A nanobody against a RelE/ParE family toxin

The starting design is a nanobody that sets all three of its CDR loops against a type II toxin-antitoxin system RelE/ParE family toxin from Pseudomonadota, possibly just one domain of that protein. Every structure and outcome here is computed, with no binding measurements behind it.

Target: MIRSFGDAWTKRLFDDEVVKRFQGIARPAKRKLEGLNAAHRLNDLAVPPSNRLERLQGRLKDFHSIRVNGQWRIIFRWIEGEPHEVQLLDHHR

Starting nanobody: EVQLVESGGGVVQPGGSLRLSCVASRIDVSVYNMAWYRQTPGNQRDWLATIRFDGSTFYADSVKGRFTVSRDNAKNTVYLQMNSLRPEDTALYYCRDMAYGYWGQGTLVTVSS

Here is the predicted structure of the unmutated complex.
């Protein structure tokens, strides 16, 4: 279960609000957030393989990511079996 | 890219106070979580405090009750009020954005008797 969000816009999307910056990806992003919210173990997120579950490197090495598409990803911390600081980010920004 | 500039460090006696500032550019501190860390030579950066986009705050046990994180959204600035300073608080203090992971250059705090 998602315990916290890392930004206001991702929280609003999860709460089914319209977020202008997420136009065009709102439905697929919401589906991925629901998958994250339902995960019991980190490895649950390795399915489907299109999630491309990975631990980030560099500046965000304490985060994991799953992909929404080639441009957008969801990053999060996995703490005590739950996702924290969940953020939908533009991968190419 | 995100740019973070810390200031307000200096030399202070034990028991003293300092207020650090972190001015952010190209990131909105009202939308994203922001954090303070510190580092002593030869060690990893230690997390101290986080202020979330919704204004909630969280602290490491070592600073709880002595340090207060806050922000001024109009100035796009995050603050760390440090009270009851001890010699072990001597460190380089960093601001970090929790969206893209950028760090500032740091501001040095020295607590010496």
């Amino acid at each position: 279960m998602i315990r916290s969000f890392g930004d206001a816009w991702t929280k609003r999307l999860f709460d089914d609000e319209v977020v202008k910056r997420f136009q065009g990806i709102a439905r697929p992003a919401k589906r991925k957030l629901e998958g994250l919210n339902a995960a019991h173990r980190l490895n649950d997120l390795a399915v489907p393989p299109s999630n491309r579950l990975e631990r980030l490197q560099g500046r965000l090495k304490d985060f994991h990511s799953i992909r929404v598409n080639g441009q957008w990803r969801i990053i999060f911390r996995w703490i005590e079996g739950e996702p924290h600081e969940v953020q939908l980010l533009d991968h190419h920004r | 890219e995100v740019q973070l500039v810390e200031s307000g460090g200096g030399v202070v006696q034990p028991g003293g106070s300092l207020r650090l500032s972190c001015v952010a550019s190209r990131i909105d501190v009202s939308v994203y979580n922001m954090a303070w860390y510190r580092q002593t030579p030869g060690n990893q950066r230690d997390w101290l405090a986080t202020i979330r986009f919704d204004g909630s705050t969280f602290y490491a046990d070592s600073v709880k009750g002595r340090f207060t994180v806050s922000r001024d959204n109009a100035k796009n600035t995050v603050y760390l009020q440090m009270n009851s300073l001890r010699p072990e608080d001597t460190a380089l203090y960093y601001c970090r954005d929790m969206a893209y992971g950028y760090w500032g250059q740091g501001t040095l705090v020295t607590v010496s008797s």

Residues are numbered sequentially along each chain, not by an antibody scheme. In CDR1, the binder's V31 and N33 form backbone hydrogen bonds with the target's A8 and G6, while Y32 rests against the target's D7 and W9. CDR2 lays F53 over the target's F5 to A8 and K11. In CDR3, R96 forms a salt bridge with the target's D62, M98 hydrogen-bonds to the target's Q87, and R96, Y100 and Y102 all hydrogen-bond to the target's R59.

Each round alters the parent, the best design so far, and is compared with it. Swapped residues are always the binder's, and the residues they touch are the target's.

In CDR2, R52 only grazes the target's S4. What does R52->Y do?

Prediction: The swap is predicted to strengthen binding and is carried forward. Y52 hydrogen-bonds to S4 and lies against both S4 and E85. A stiff ring with a polar tip probably fits this spot better than a flexible arginine.

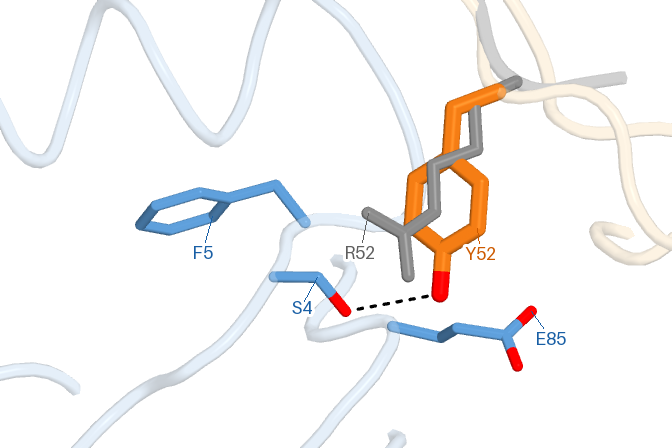
R52->Y beside the target's S4, F5 and E85, with the old side chain gray, the new one orange and target residues blue. Only one of the repeated predictions is pictured each time, with dashes for its possible hydrogen bonds; a bond that most other predictions lack is treated as absent in the text.

The binder's V31 touches W9 and makes a backbone hydrogen bond with A8, while A99 in CDR3 merely brushes L60, I75, Q87 and L89. How does V31->L + A99->H fare?

Prediction: Together they are predicted to strengthen binding, and both join the parent. H99 hydrogen-bonds to Q87, whereas L31 loses the A8 bond and only skims G6, D7 and W9. Elsewhere, the binder's N33 gains a hydrogen bond to E85 and its F53 leaves K11. The new polar contacts may explain the gain, but neither swap can take the credit alone.

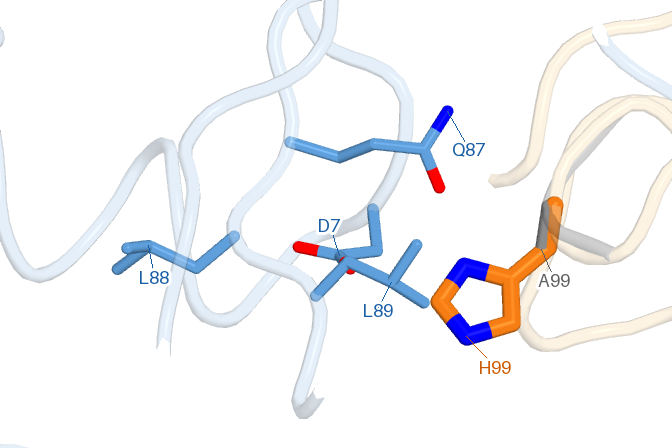
A99->H with the target's D7, Q87, L88 and L89.

In this parent, Y32 rests against D7, and Y102 against R59. What follows from Y32->S + Y102->Q?

Prediction: This pair is predicted to weaken binding greatly, and the parent stays. The variant has no reliable placement on the target. Losing a ring from both CDR1 and CDR3 plausibly removes too much contact surface.

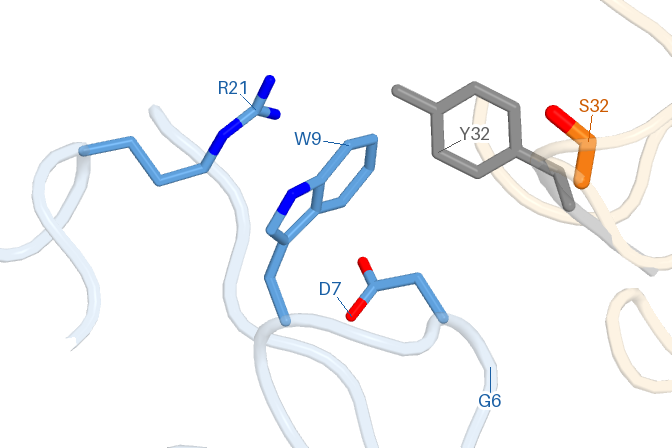
Y32->S overlaid on the parent's pose, near the target's G6, D7, W9 and R21.

What about Y32->F, which removes only the hydroxyl from the tyrosine beside D7?

Prediction: Binding is predicted to stay about the same, so the swap is not kept. F32 touches D7 and W9, while the binder's N33 loses its bond to E85. The hydroxyl appears dispensable.

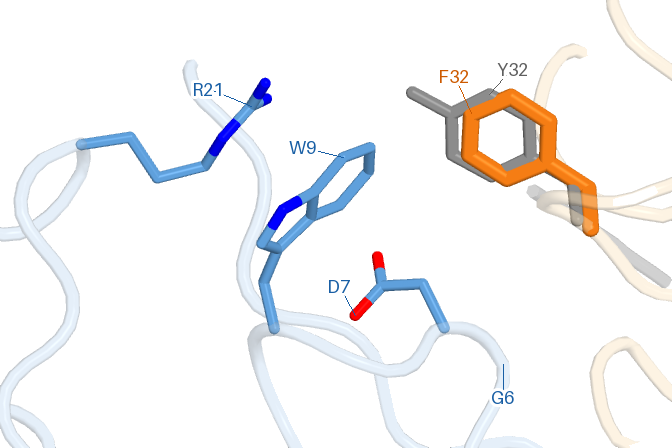
Y32->F with the target's G6, D7, W9 and R21.

Y32->T + Y102->L puts a small branched residue in place of the ring at D7 and a hydrophobic one in place of the ring at R59. What happens?

Prediction: The swaps are predicted to weaken binding severely and are dropped. With no trustworthy pose to inspect, the loss of the rings is a plausible cause, though their shares cannot be separated.

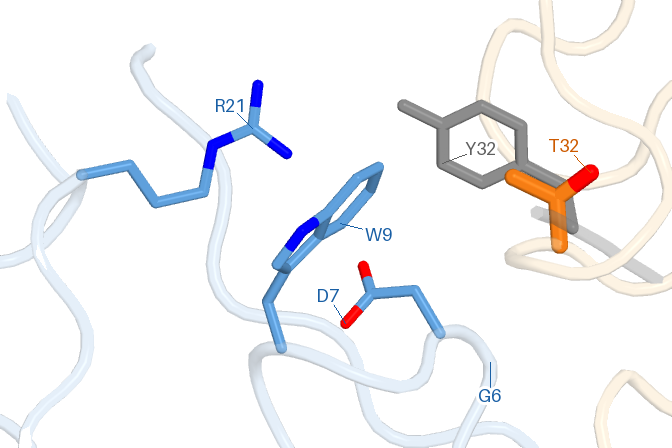
Y32->T with the target's G6, D7, W9 and R21.

The binder's N33 sits against G6 and hydrogen-bonds to E85 and the backbone of F5. Its Y100 makes a backbone hydrogen bond to R59. Where does N33->Y + Y100->F lead?

Prediction: The combination is predicted to weaken binding sharply, leaving the parent in place. No convincing complex emerges. A bulky ring may not fit where asparagine makes close polar contacts, although the change at 100 could contribute.

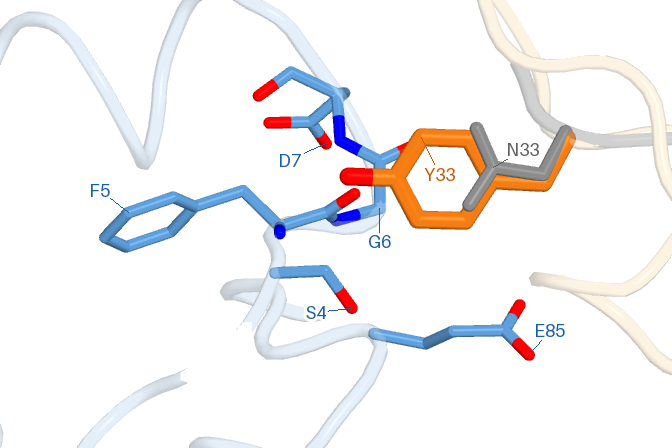
N33->Y overlaid on the parent's pose, beside the target's S4 to D7 and E85.

In CDR2, F53 covers F5, G6, D7 and A8. What comes of adding a hydroxyl with F53->Y?

Prediction: This small change is predicted to strengthen binding greatly, and it enters the parent. Y53 covers the same residues, so the contacts do not explain the size of the gain. A polar tip may simply suit this partly polar surface.

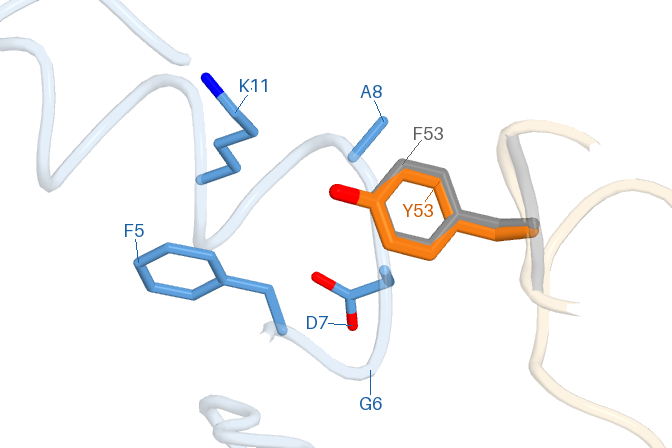
F53->Y with the target's F5 to A8 and K11.

The parent's Y32 now touches both D7 and W9. What is the effect of Y32->P?

Prediction: Proline is predicted to weaken binding drastically and is discarded. The variant's position on the target is uncertain. Proline removes the aromatic surface and restricts the backbone, and either could unsettle CDR1.

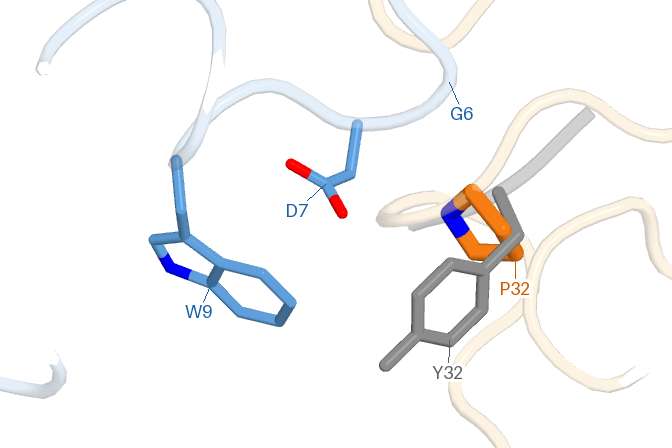
Y32->P with the target's G6, D7 and W9.

In CDR3, R96 forms a salt bridge with D62 and a hydrogen bond to the backbone of R59. How does R96->L turn out?

Prediction: On its own, this swap is predicted to weaken binding greatly, so arginine stays. No dependable pose is found. Leucine's side chain offers neither charge nor hydrogen bonds, which suggests that R96 anchors the binder to this target loop.

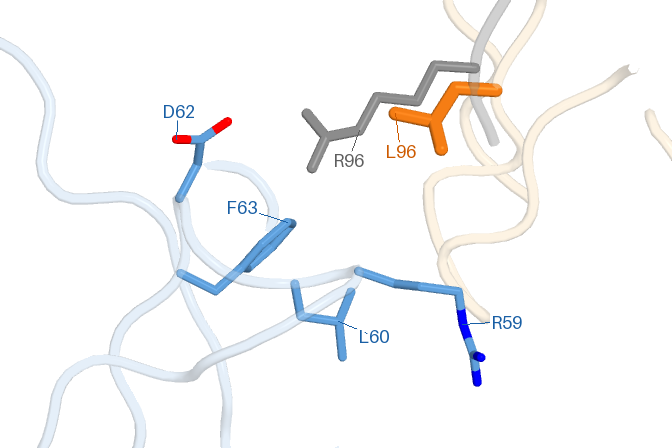
R96->L with the target's R59, L60, D62 and F63.

N33->R + R96->N exchanges two residues: the asparagine bonded to F5 and E85, and the arginine bonded to R59 and D62. Does their placement matter?

Prediction: The exchange is predicted to weaken binding severely and is set aside. The binder finds no clear seat. Overall charge is unchanged, but asparagine cannot form the D62 salt bridge, and arginine may crowd the space by G6.

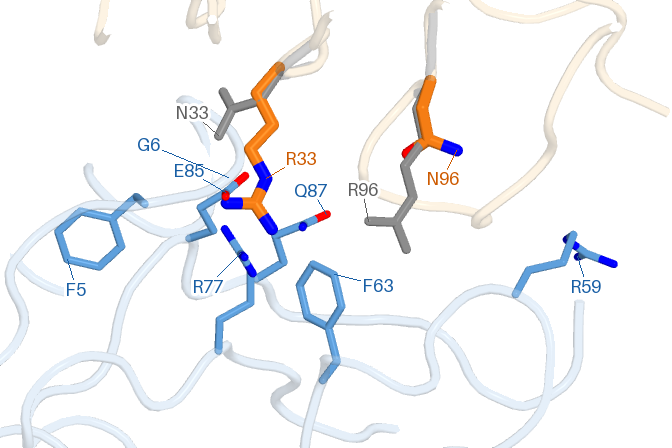
N33->R + R96->N overlaid on the parent's pose, among the target's F5, G6, R59, F63, R77, E85 and Q87.

What if Y32->N offers an amide to D7 and W9, where the ring now lies?

Prediction: The amide is predicted to weaken binding greatly, and the parent is retained. Again there is no reliable pose. Since phenylalanine is tolerated here, the missing ring is the likely cause.

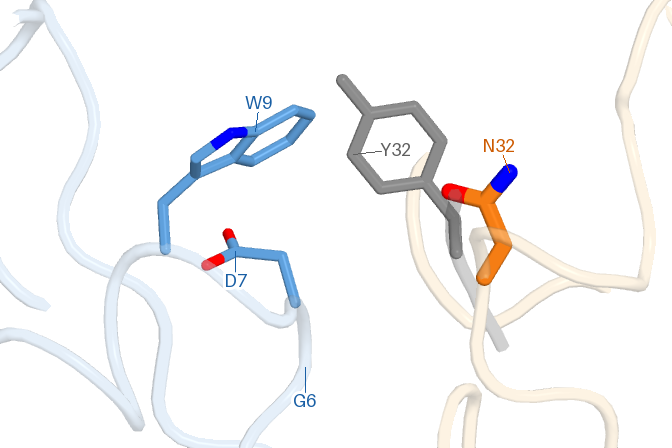
Y32->N with the target's G6, D7 and W9.

In CDR1, L31 now leans on W9. What does its isomer do, in L31->I?

Prediction: Isoleucine is predicted to weaken binding sharply, so leucine remains. I31 still touches W9, and the contacts leave the loss unexplained. Equal size and similar hydrophobicity do not guarantee an equal result.

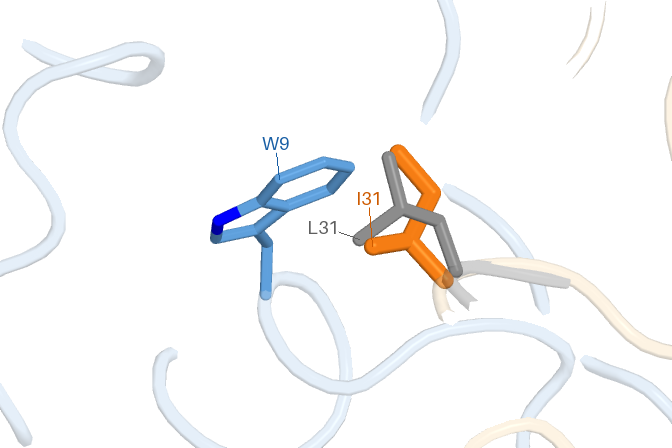
L31->I beside the target's W9.

T50 in CDR2 has no lasting contact with the target, and Y100 makes its backbone hydrogen bond to R59. What results from T50->S + Y100->Q?

Prediction: The pair is predicted to strengthen binding, and both swaps carry forward. S50 likewise makes no steady contact, and Q100 keeps the R59 bond, so a ring is evidently unnecessary at 100. The contacts reveal neither why the design improves nor which swap is responsible.

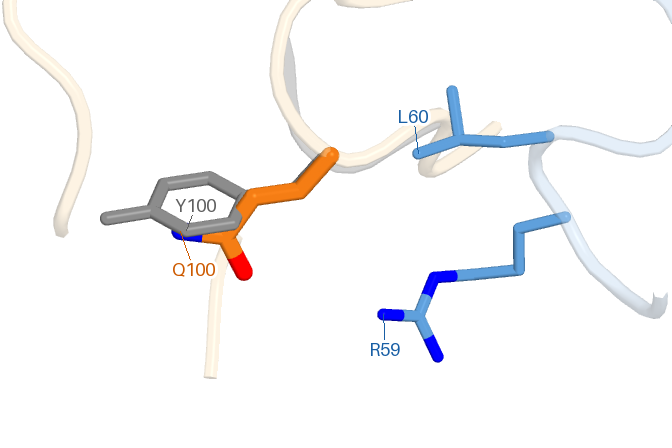
Y100->Q with the target's R59 and L60.

The binder's R96 holds D62 and R59, and its Q100 also bonds to R59. What happens with R96->H + Q100->H?

Prediction: The histidines are predicted to weaken binding greatly and are not adopted. The complex cannot be placed with confidence. Histidine is shorter than arginine and mostly neutral, so a lost salt bridge is a likely contributor, in line with R96->L.

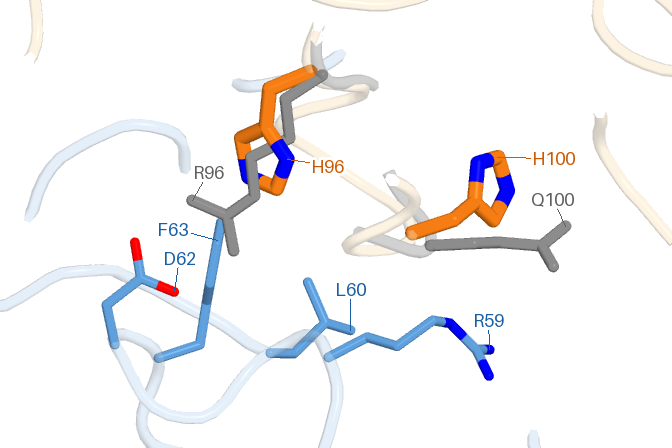
R96->H + Q100->H overlaid on the parent's pose, by the target's R59, L60, D62 and F63.

In CDR2, Y52 lies against S4 and E85, and Y53 spans F5 to A8. How does Y52->H + Y53->K fare?

Prediction: These swaps are predicted to weaken binding severely, and both tyrosines stay. The binder adopts a different pose, with H52 making no consistent contact and K53 just grazing R93. The two broad rings together probably help hold CDR2 at its site.

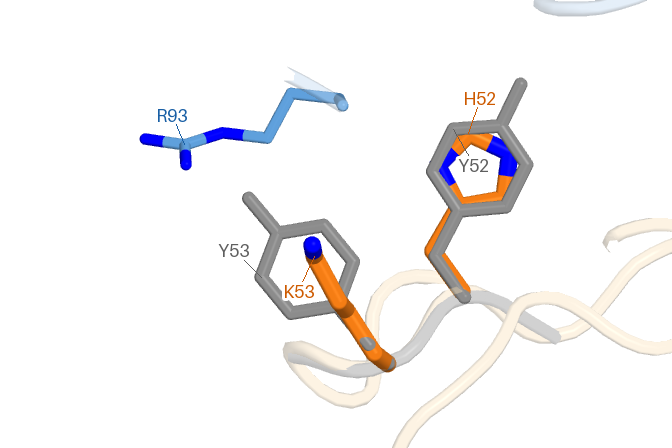
Y52->H + Y53->K near the target's R93, with the parent overlaid on the variant's pose.

The binder's M98 nestles against F63, R77 and E85 and makes a backbone hydrogen bond to Q87, while Q100 bonds to R59. What does M98->R + Q100->Y bring?

Prediction: The pair is predicted to weaken binding greatly and is dropped. No credible pose appears. Earlier parents tolerate Y100, so suspicion falls on R98, whose charge would sit near the target's R77, though that swap is not tested alone.

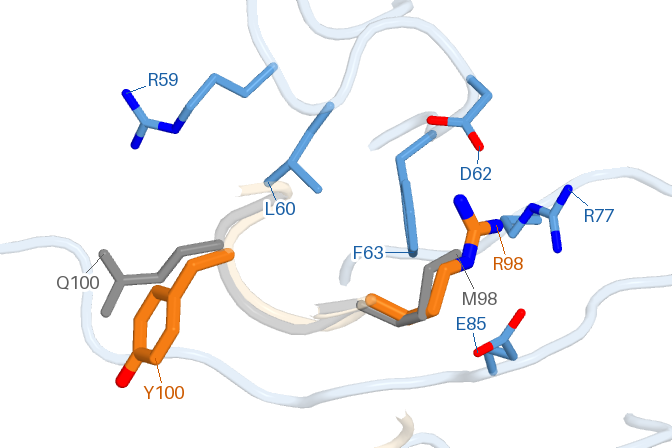
M98->R + Q100->Y overlaid on the parent's pose, among the target's R59, L60, D62, F63, R77 and E85.

N33->S + M98->N shortens the residue bonded to F5 and E85 and the one lying against F63, R77 and E85. What is the result?

Prediction: Together they are predicted to weaken binding drastically, and the parent stands. The binder's placement is unresolved. Serine may be too short for asparagine's bonds, and N98 gives up methionine's hydrophobic reach, so either could be responsible.

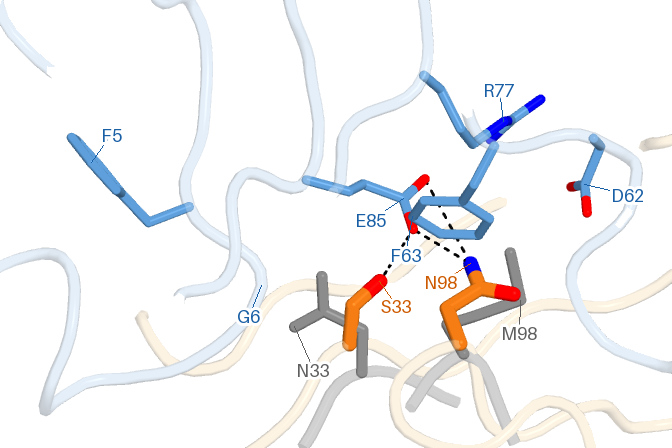
N33->S + M98->N with the target's F5, G6, D62, F63, R77 and E85.

In CDR3, G101 lightly brushes R59 and L60, and Y102 rests on R59. What about G101->R + Y102->T?

Prediction: This combination is predicted to weaken binding sharply and is not kept. It yields no dependable pose. Added bulk and positive charge beside R59 could interfere, as could losing the ring that lies against that arginine.

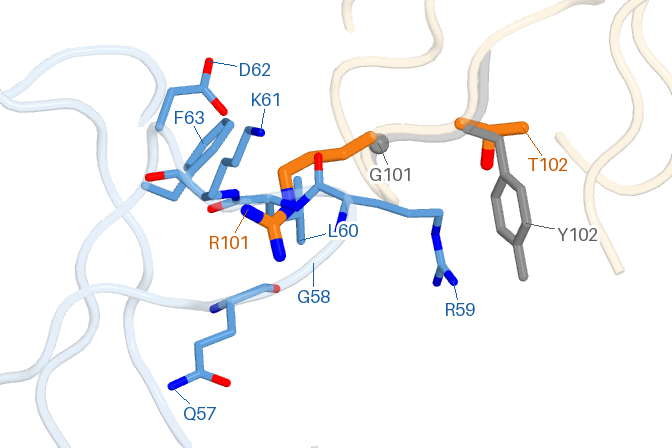
G101->R + Y102->T overlaid on the parent's pose, along the target's Q57 to F63.

Y32->W enlarges the ring that touches D7 and W9. How does binding respond?

Prediction: It is predicted to be essentially unchanged, so tyrosine stays. W32 touches the same residues. Tyrosine, phenylalanine and tryptophan all serve here, suggesting that an aromatic face matters more than its exact size.

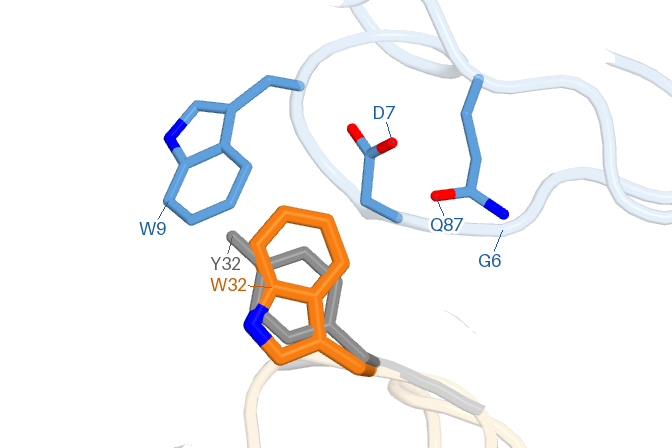
Y32->W with the target's G6, D7, W9 and Q87.

The best design overall carries V31->L + T50->S + R52->Y + F53->Y + A99->H + Y100->Q. It is predicted to bind far more strongly than the start, with a confidently modelled interface.

Final nanobody: EVQLVESGGGVVQPGGSLRLSCVASRIDVSLYNMAWYRQTPGNQRDWLASIYYDGSTFYADSVKGRFTVSRDNAKNTVYLQMNSLRPEDTALYYCRDMHQGYWGQGTLVTVSS

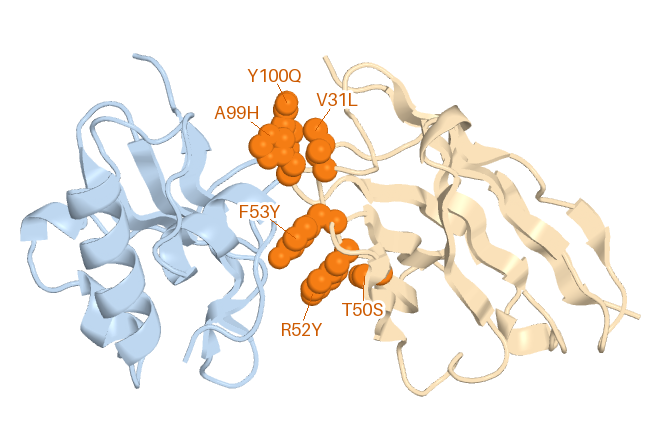
The whole final complex, with the target pale blue, the binder pale orange and side chains that differ from the start as orange spheres.

What, then, does this target want from a binder? Along the target's S4 to W9 and nearby E85, the predictions favor rings: any of the three tested aromatics at binder position 32, and tyrosines at 52 and 53. They also favor leucine over isoleucine at 31, against W9, and asparagine at 33, bonding to F5 and E85, although 33 is only ever changed alongside another position.

In CDR3, the predictions favor arginine at 96 to engage the target's D62 and the backbone of R59. Paired swaps give less certain support for methionine at 98 against F63, R77 and E85, histidine at 99 bonding to Q87, and glycine at 101 and tyrosine at 102 beside R59. Position 100 bonds through the backbone and accepts glutamine, which arrives together with serine at 50. The changes to avoid are removing the ring at 32, removing the charge at 96 and replacing both CDR2 tyrosines at once, and positive charge next to the target's R59 or R77 deserves caution.